# An antibody Fv against a bacterial acyl carrier protein

The binder covers a largely helical surface of the acyl carrier protein from a candidate division NC10 bacterium. An acidic helix leads through a short loop into a stretch rich in nonpolar side chains, with arginines from the C-terminal helix alongside. Nothing here rests on binding measurements: every structure and every effect is predicted.

Target sequence: MQAMKEQYSPMADGGTSYETILKDIFARLEPHAKSGRELSESTDLNRDLNLDSLAVMELMFELEDRFNISVPMNLLPEVSTIGDLAKLVQRIEARRR

Starting design: VH: EVQLVESGGGLVQPGGSLRLSCAASGFTFRLYRMHWVRQAPGKGLEWVGLIRTYSGKTIYDPKFQDRATISADNSKNTAYLQMNSLRAEDTAVYYCARESETGLDYWGQGTLVTVSS VL: DIQMTQSPSSLSASVGDRVTITCRASRDIDGLLNWYQQKPGKAPKVLIYYASNLEEGVPSRFSGSGSGTDYTLTISSLQPEDFATYYCLQDDNGLFTFGQGTKVEIK

Predicted complex (target, then binder):
Amino acid sequence: MQAMKEQYSPMADGGTSYETILKDIFARLEPHAKSGRELSESTDLNRDLNLDSLAVMELMFELEDRFNISVPMNLLPEVSTIGDLAKLVQRIEARRR
Amino acid sequence: EVQLVESGGGLVQPGGSLRLSCAASGFTFRLYRMHWVRQAPGKGLEWVGLIRTYSGKTIYDPKFQDRATISADNSKNTAYLQMNSLRAEDTAVYYCARESETGLDYWGQGTLVTVSS
Amino acid sequence: DIQMTQSPSSLSASVGDRVTITCRASRDIDGLLNWYQQKPGKAPKVLIYYASNLEEGVPSRFSGSGSGTDYTLTISSLQPEDFATYYCLQDDNGLFTFGQGTKVEIK
């Protein structure tokens, strides 16, 4: 069972691992990390990285393109940390099929 | 103040084309998804499609995918709907709407398209 | 595509009545459903988002509930200004589908 189809097609079994998604997000956010600080899944997007809501939306749209997903905007309020974002991306990609 | 203003409606003959505009103001346009929704007289709401203004990528209801094109010009804060091969059943008020975490939170007033045979 | 079945298609009720409107999806939509109110000649406005959250400025007599495939909009005490048509809208991986609408008439 599997197909990469346009838009709302099912995805292949297995999807993208949480760790792979997390690593992609770390790479994107590295320029926002304060000098000498290591990013982690508990890093807060606003408090620790000073990303305002517009910057978080930009990040979300970049991830939509990267993982070929459409993130329901209703779910954005659930995202505070890098880990929250990675879980959301994984959840949506798994539903896409 | 968020505002959306549709334009480009009017009378069109069957088989013709229509180009609608949605001029947006009061928000950072490239950071919101823009939707087109239509409503035939006396009927329910019908979703046409959306554009992710950040990337330019679109999603359409399959019913329209072969004859509708949604685009955006981020320098003008404007989304567009092009529809070809119009038929009488395409007569409707066409709305644009902005999508946020609370759904389609701002709508334009709509623009009427009449396809007369 | 997800099929959305909204019921009833219309109803009449008295001021003060409890009104219940239902949307059923053809498969699990994980609560990704919003409710809209449309008055004649006007654009729709959002009432409830993500199944159960009340939009800012919407009276507390409106509430949403449900999970999986079955979702409900409730007006606990119908008011004259609630005469309108109500729609659900769901998001399935970026493909959006409206319910057919429910016209609410006040007796």
């Amino acid at each position: 069972m599997q197909a990469m189809k346009e838009q709302y097609s099912p995805m292949a079994d297995g999807g993208t691992s949480y760790e792979t998604i997390l690593k992609d997000i770390f790479a994107r956010l590295e320029p926002h990390a304060k000098s000498g600080r290591e990013l982690s899944e508990s890093t807060d997007l606003n408090r620790d990285l000073n990303l305002d809501s517009l910057a978080v939306m930009e990040l979300m749209f970049e991830l939509e393109d990267r993982f070929n997903i459409s993130v329901p905007m209703n779910l954005l309020p659930e995202v505070s940390t890098i880990g929250d974002l990675a879980k959301l991306v994984q959840r949506i990609e798994a539903r896409r099929r | 103040e968020v505002q959306l203003v549709e334009s480009g409606g009017g009378l069109v003959q069957p088989g013709g084309s229509l180009r609608l505009s949605c001029a947006a103001s009061g928000f950072t346009f490239r950071l919101y998804r823009m939707h087109w929704v239509r409503q035939a007289p006396g009927k329910g709401l019908e979703w046409v499609g959306l554009i992710r203004t950040y990337s330019g990528k679109t999603i359409y209801d399959p019913k329209f995918q072969d004859r509708a094109t949604i685009s955006a010009d981020n320098s003008k804060n404007t989304a567009y709907l092009q529809m070809n091969s119009l038929r009488a059943e395409d007569t409707a008020v066409y709305y644009c709407a902005r999508e946020s975490e609370t759904g389609l939170d701002y709508w334009g007033q709509g623009t009427l398209v009449t396809v007369s045979s | 595509d997800i099929q959305m079945t909204q019921s009833p298609s219309s109803l009449s009720a008295s001021v003060g009545d409890r009104v219940t409107i239902t949307c059923r999806a053809s498969r699990d939509i994980d609560g990704l459903l919003n409710w809209y109110q449309q008055k004649p000649g006007k654009a729709p406005k959002v009432l409830i988002y993500y199944a159960s959250n009340l939009e800012e400025g919407v009276p507390s007599r409106f509430s949403g509930s449900g999970s999986g495939t079955d979702y409900t909009l409730t007006i606990s005490s119908l008011q004259p200004e609630d005469f309108a048509t109500y729609y659900c809208l769901q998001d399935d991986n970026g493909l959006f589908t409206f319910g057919q609408g429910t016209k609410v008439e006040i007796k």

Numbering is sequential along each chain. Antibody residues are labelled VH or VL, and unlabelled residues belong to the target. Each candidate is built from the current lead, initially the starting design, and compared with it.

## The CDRs around Phe61 and Met73

Candidate 1 combines VH L31P and VL Y50W. VH Leu31 rests against Leu54, Glu58 and Phe61, while VL Tyr50 lies over Asn74 and Leu75 and hydrogen-bonds to Glu78. The pair ranks far worse and is dropped. No reliable complex emerges. Proline may distort CDR-H1, or tryptophan may fit poorly where the tyrosine hydroxyl reaches Glu78, but the effects cannot be separated.

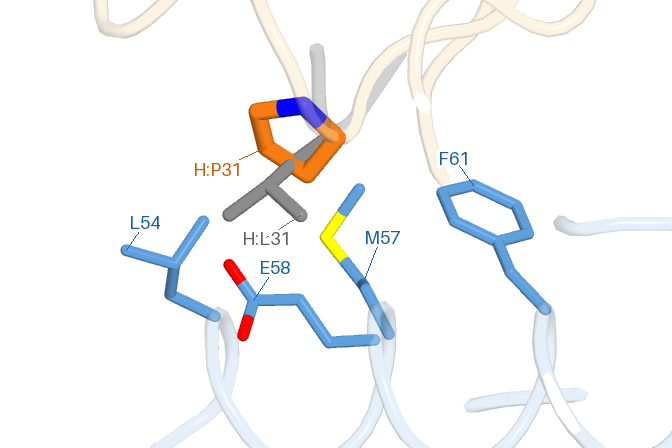
VH L31P is shown with target Leu54, Met57, Glu58 and Phe61, with the old side chain gray, the new one orange and target residues blue. Only one of the repeated predictions is pictured each time, with dashes for its possible hydrogen bonds; the text goes by what most predictions agree on, which may be fewer bonds.

Candidate 2 makes VH S100P, at a CDR-H3 serine that only grazes Met73. This is predicted to impair binding severely, and the serine stays. The binding mode becomes uncertain. Since the serine contributes little directly, proline probably disturbs the backbone that positions its neighbours.

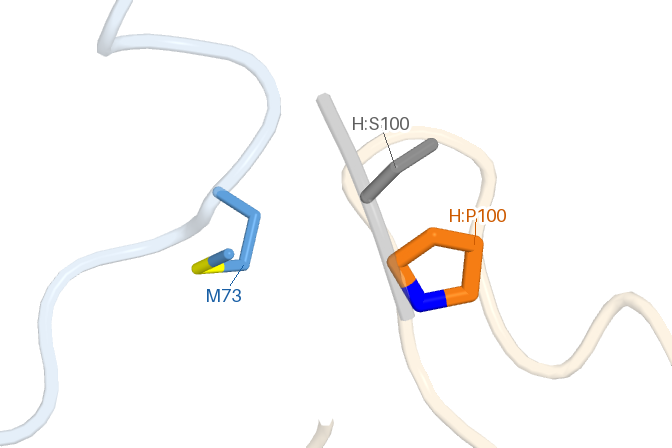
VH S100P is shown with target Met73.

In candidate 3, VL L95Y replaces a CDR-L3 leucine with no persistent target contact. Predicted affinity is essentially unchanged, so leucine is retained. Tyrosine finds no lasting partner either.

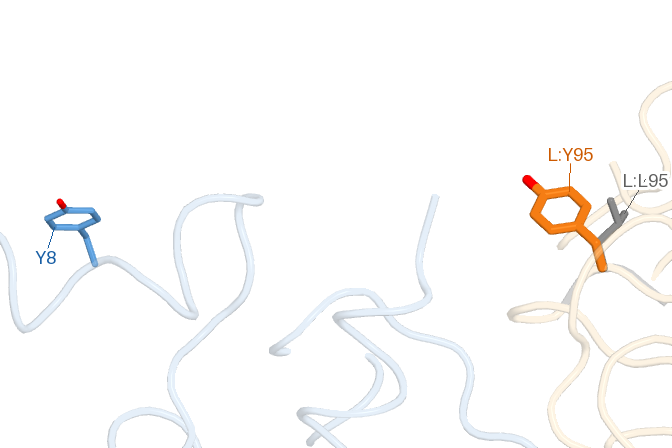
VL L95Y is shown with target Tyr8.

## The charged edges

Candidate 4 pairs VH K57R with VL D30E. The lysine forms a salt bridge with Asp65, and the aspartate forms one with Arg91. The candidate outperforms the starting design in silico and becomes the current lead. VH Arg57 keeps the bridge and adds a hydrogen bond to Asn68. VL Glu30 pairs with both Arg91 and Arg95, lying against the latter. Longer reach with unchanged charge plausibly helps, though neither substitution is tested alone.

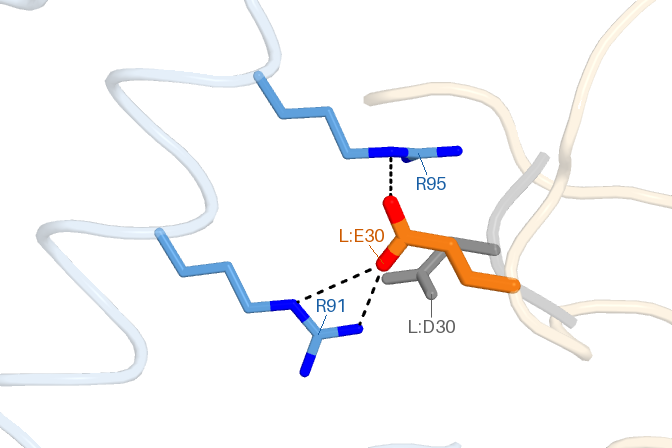
VL D30E is shown with target Arg91 and Arg95.

## The stretch from Pro72 to Glu78

Candidate 5 carries VL Y50M and VL D91W. The tyrosine contacts Asn74, Leu75 and Glu78, and the aspartate brushes Pro72 and Met73. Predicted affinity is much lower, and both substitutions are discarded. VL Met50 retains only Asn74, and VL Trp91 meets Pro72. VH contacts with Glu58, Glu62 and Met73 also disappear, suggesting that the missing ring or the added bulk shifts the whole Fv.

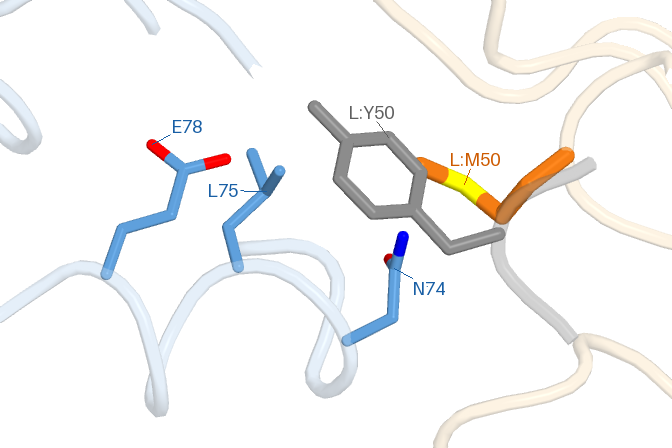
VL Y50M is shown with target Asn74, Leu75 and Glu78.

Candidate 6 introduces VL L32K where leucine sits against Pro72 and Leu75. It ranks far worse than the current lead and is set aside. No dependable bound arrangement is found. A charge probably suits this nonpolar patch badly, especially with target arginines nearby.

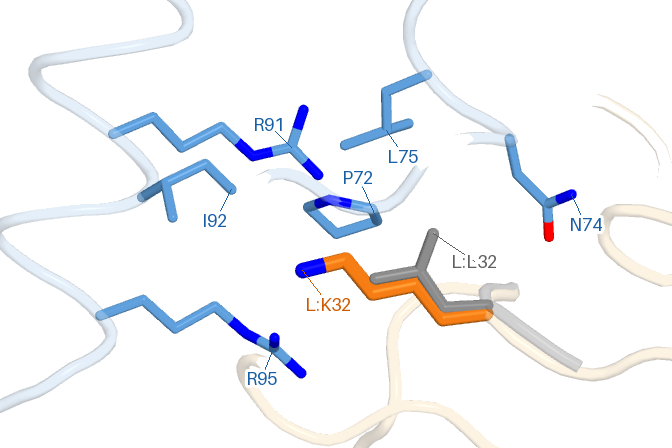
VL L32K, laid onto the earlier design's pose, is shown with target Pro72, Asn74, Leu75, Arg91, Ile92 and Arg95.

Candidate 7 brings together VH E101H, VH G103S and VL L32Q. The glutamate contacts Pro77 and hydrogen-bonds through its backbone to Asn74, the glycine skims Asn74, and the leucine covers Pro72 and Leu75. Predicted affinity decreases sharply, and the current lead stands. VH His101 trades the old contacts for Met73, and VH Ser103 has no regular partner. VL Gln32 keeps Pro72 and hydrogen-bonds to Asn74 but loses Leu75. VH Leu31 also leaves Glu58 and Phe61. Lost nonpolar contact is a likely cause, though no single substitution can be blamed.

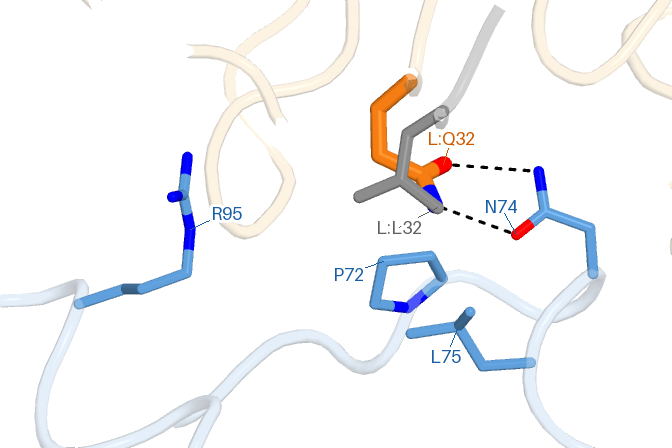
VL L32Q is shown with target Pro72, Asn74, Leu75 and Arg95.

Candidate 8 changes that same glutamate, beside Asn74 and Pro77, with VH E101V alone. The substitution is predicted to improve binding and joins the current lead. Valine preserves the backbone hydrogen bond and nestles against both Met73 and Pro77. Hydrogen bonds also appear from VH Tyr54 to Glu58 and from the VL Tyr50 backbone to Asn74. A compact hydrophobic group apparently suits this spot better than a carboxylate.

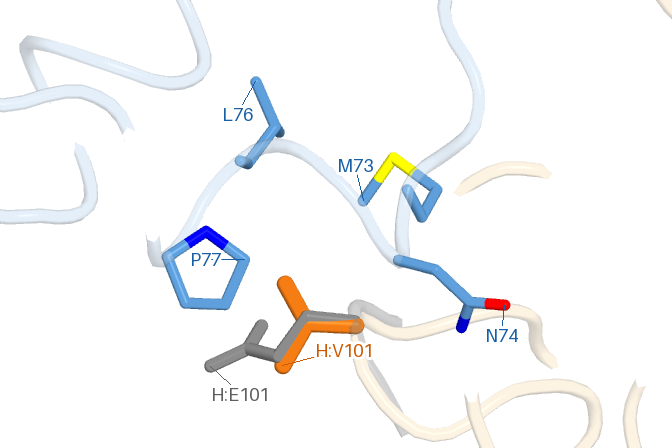
VH E101V is shown with target Met73, Asn74, Leu76 and Pro77.

## The acidic helix

Candidate 9 makes VH S55T, at a serine lightly touching Asp65. It ranks about level with the current lead and is not adopted. Threonine adds faint contact with Phe61, but VH Leu31 loses that ring and VH Tyr54 loses its bond to Glu58, perhaps cancelling any gain.

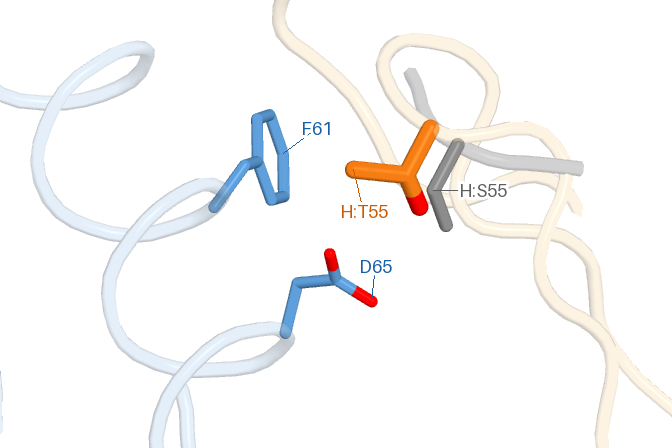
VH S55T is shown with target Phe61 and Asp65.

Candidate 10 combines VH L31I, at the leucine facing Leu54, Glu58 and Phe61, with VH T102L, at a threonine on the fringe of Asn74. Predicted affinity hardly moves, and neither is kept. VH Ile31 contacts Leu54 and Met57, VH Leu102 remains peripheral, and VH Val101 gains Leu76. Contacts seem to be exchanged with little net benefit.

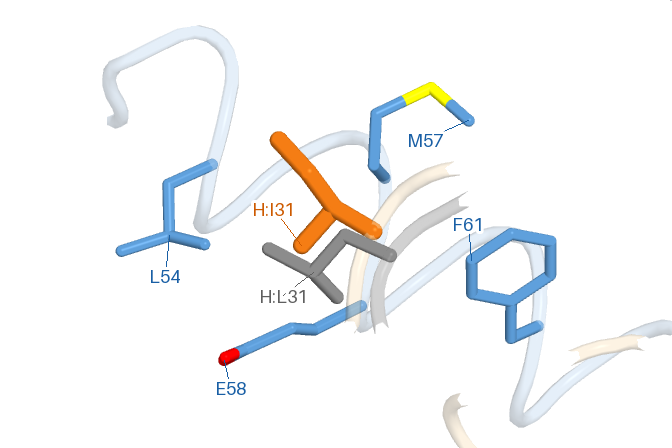
VH L31I is shown with target Leu54, Met57, Glu58 and Phe61.

## The C-terminal helix

In candidate 11, VL N93Y replaces an asparagine that hydrogen-bonds to the Ser70 backbone and touches Arg96. Predicted affinity increases, making this the current lead. Tyrosine gives up those contacts to lie against Pro72, Ile92 and Arg95. VL Asp92 gains a salt bridge with Arg95, although the like-charged VL Arg27 also comes close to it. The surface buried by the ring probably outweighs the lost hydrogen bond.

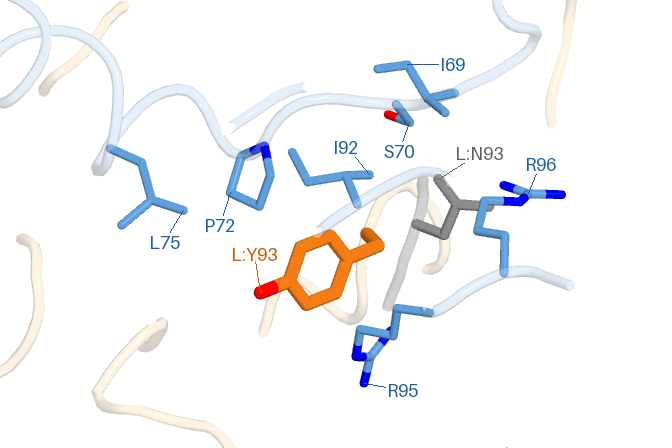
VL N93Y is shown with target Ile69, Ser70, Pro72, Leu75, Ile92, Arg95 and Arg96.

## CDR-H2 and its neighbours

Candidate 12 pairs VH S55T with VH G56Q. In the current lead the serine hydrogen-bonds to Asp65, and the glycine has no stable contact. The pair performs about equally in silico and is left behind. VH Thr55 swaps the hydrogen bond for contact with Phe61 and Asp65, while VH Gln56 stays unengaged. Phe61 gains VH Arg52 but loses VH Leu31, which looks like another even trade.

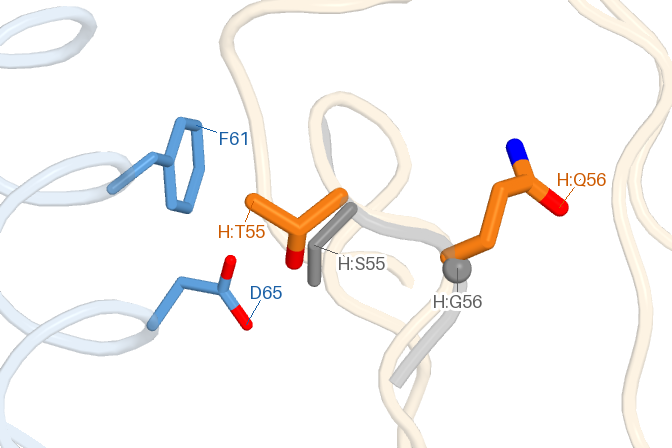
VH S55T and G56Q are shown with target Phe61 and Asp65, with the old binder laid onto the new pose.

Candidate 13 carries VH R52V, T53P and S55T. The arginine hydrogen-bonds to the Ile69 backbone, the threonine has no consistent contact, and the serine bonds to Asp65. It ranks better, and all three enter the current lead. VH Val52 and VH Thr55 settle against Phe61, the latter also touching Asp65, while VH Pro53 stays off the target. VH Arg57 now hydrogen-bonds to Ser70 and the Ile69 backbone, though VH Arg30 loses its salt bridge with Glu58. Valine may make room for VH Arg57, and proline may stiffen the loop. S55T was neutral earlier, so the gain probably needs one or both of its companions.

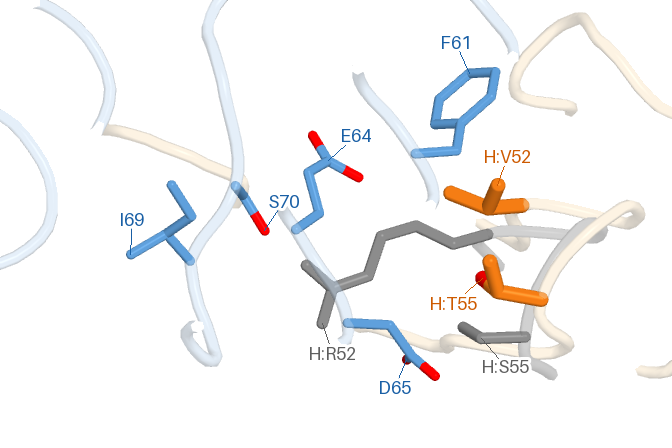
VH R52V and S55T are shown with target Phe61, Glu64, Asp65, Ile69 and Ser70.

## Contacts at Phe61 and Pro72

Candidate 14 combines VH V101N, VL L32I and VL D91L. The valine contacts Met73, Asn74 and Pro77, the leucine Pro72 and Leu75, and the aspartate Pro72. This set underperforms heavily in silico and is not retained. VH Asn101 loses Pro77, VL Ile32 keeps the leucine's partners, and VL Leu91 makes only glancing contact. VH Tyr32 also leaves Leu54. Polarity beside Pro77 or removal of the aspartate may be responsible.

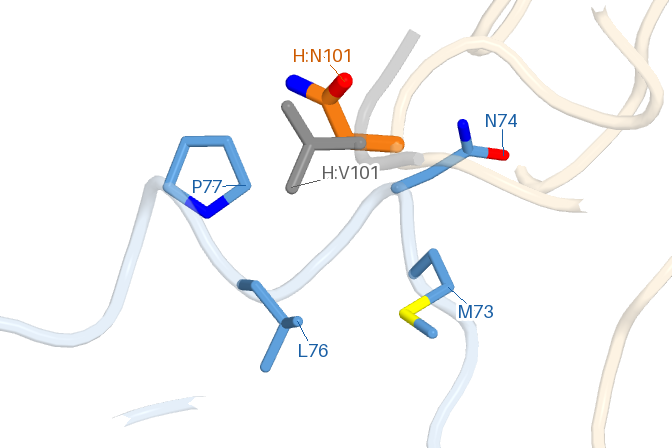
VH V101N is shown with target Met73, Asn74, Leu76 and Pro77.

Candidate 15 makes VH V52S, VH I59L and VL D91N. The valine rests on Phe61, the isoleucine brushes Ser70, and the aspartate adjoins Pro72. Predicted affinity is lower, so the current lead is unchanged. VH Ser52 still meets Phe61, VH Leu59 remains marginal, and VL Asn91 trades Pro72 for a hydrogen bond to Asn74. Contacts from VH Tyr32 to Leu54 and VH Tyr54 to Glu58 vanish. Serine may cover Phe61 less well, or the aspartate may help maintain the orientation of the Fv.

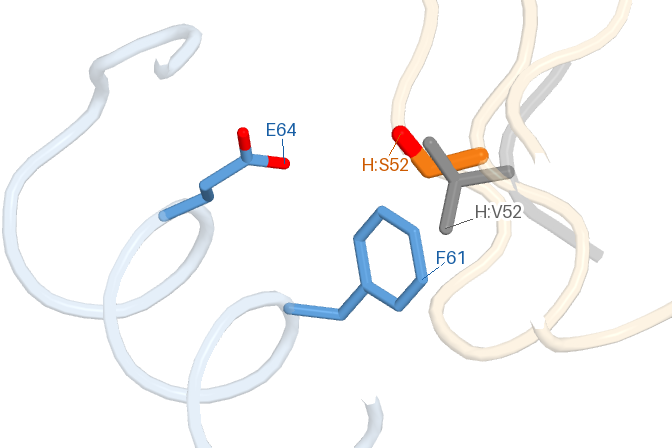
VH V52S is shown with target Phe61 and Glu64.

## The resulting interface

Candidate 13 is the best design overall, ranking far better than the start with a confidently predicted interface. It carries VH R52V, T53P, S55T, K57R and E101V, plus VL D30E and N93Y.

Final design: VH: EVQLVESGGGLVQPGGSLRLSCAASGFTFRLYRMHWVRQAPGKGLEWVGLIVPYTGRTIYDPKFQDRATISADNSKNTAYLQMNSLRAEDTAVYYCARESVTGLDYWGQGTLVTVSS VL: DIQMTQSPSSLSASVGDRVTITCRASRDIEGLLNWYQQKPGKAPKVLIYYASNLEEGVPSRFSGSGSGTDYTLTISSLQPEDFATYYCLQDDYGLFTFGQGTKVEIK

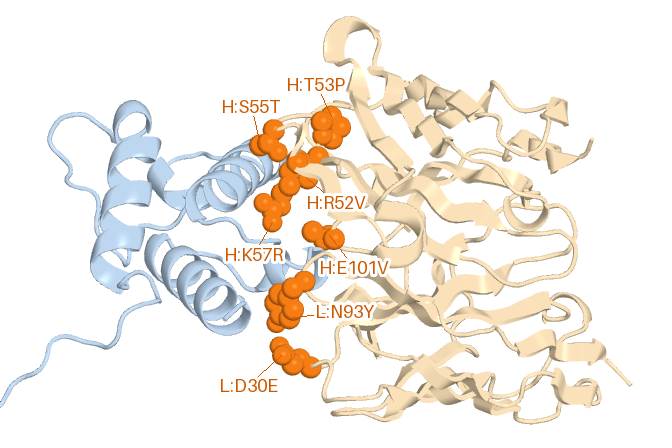
The whole final complex is shown with the target pale blue, the binder pale orange and side chains that differ from the start as orange spheres.

The predictions favor nonpolar cover for Phe61 and the Pro72–Pro77 stretch. The clearest preferences are a compact hydrophobe at VH 101, an aromatic ring at VL 93 and an uncharged residue, so far best as leucine, at VL 32. VH Val52 and Thr55 against Phe61 are supported only in combination with VH Pro53.

Around these patches, the models favor complementary polar groups: VH Arg33 at Glu64, VH Tyr54 at Glu58 and Glu62, VH Arg57 along the Asn68–Ser70 loop, VL Tyr50 at Glu78, and acidic VL Glu30 and Asp92 facing the C-terminal arginines.

They disfavor proline at VH 100 and lysine at VL 32. Proline at VH 31, polar residues at VH 101 and replacements for VL Tyr50 or Asp91 also call for caution, although each of those substitutions appears only alongside others.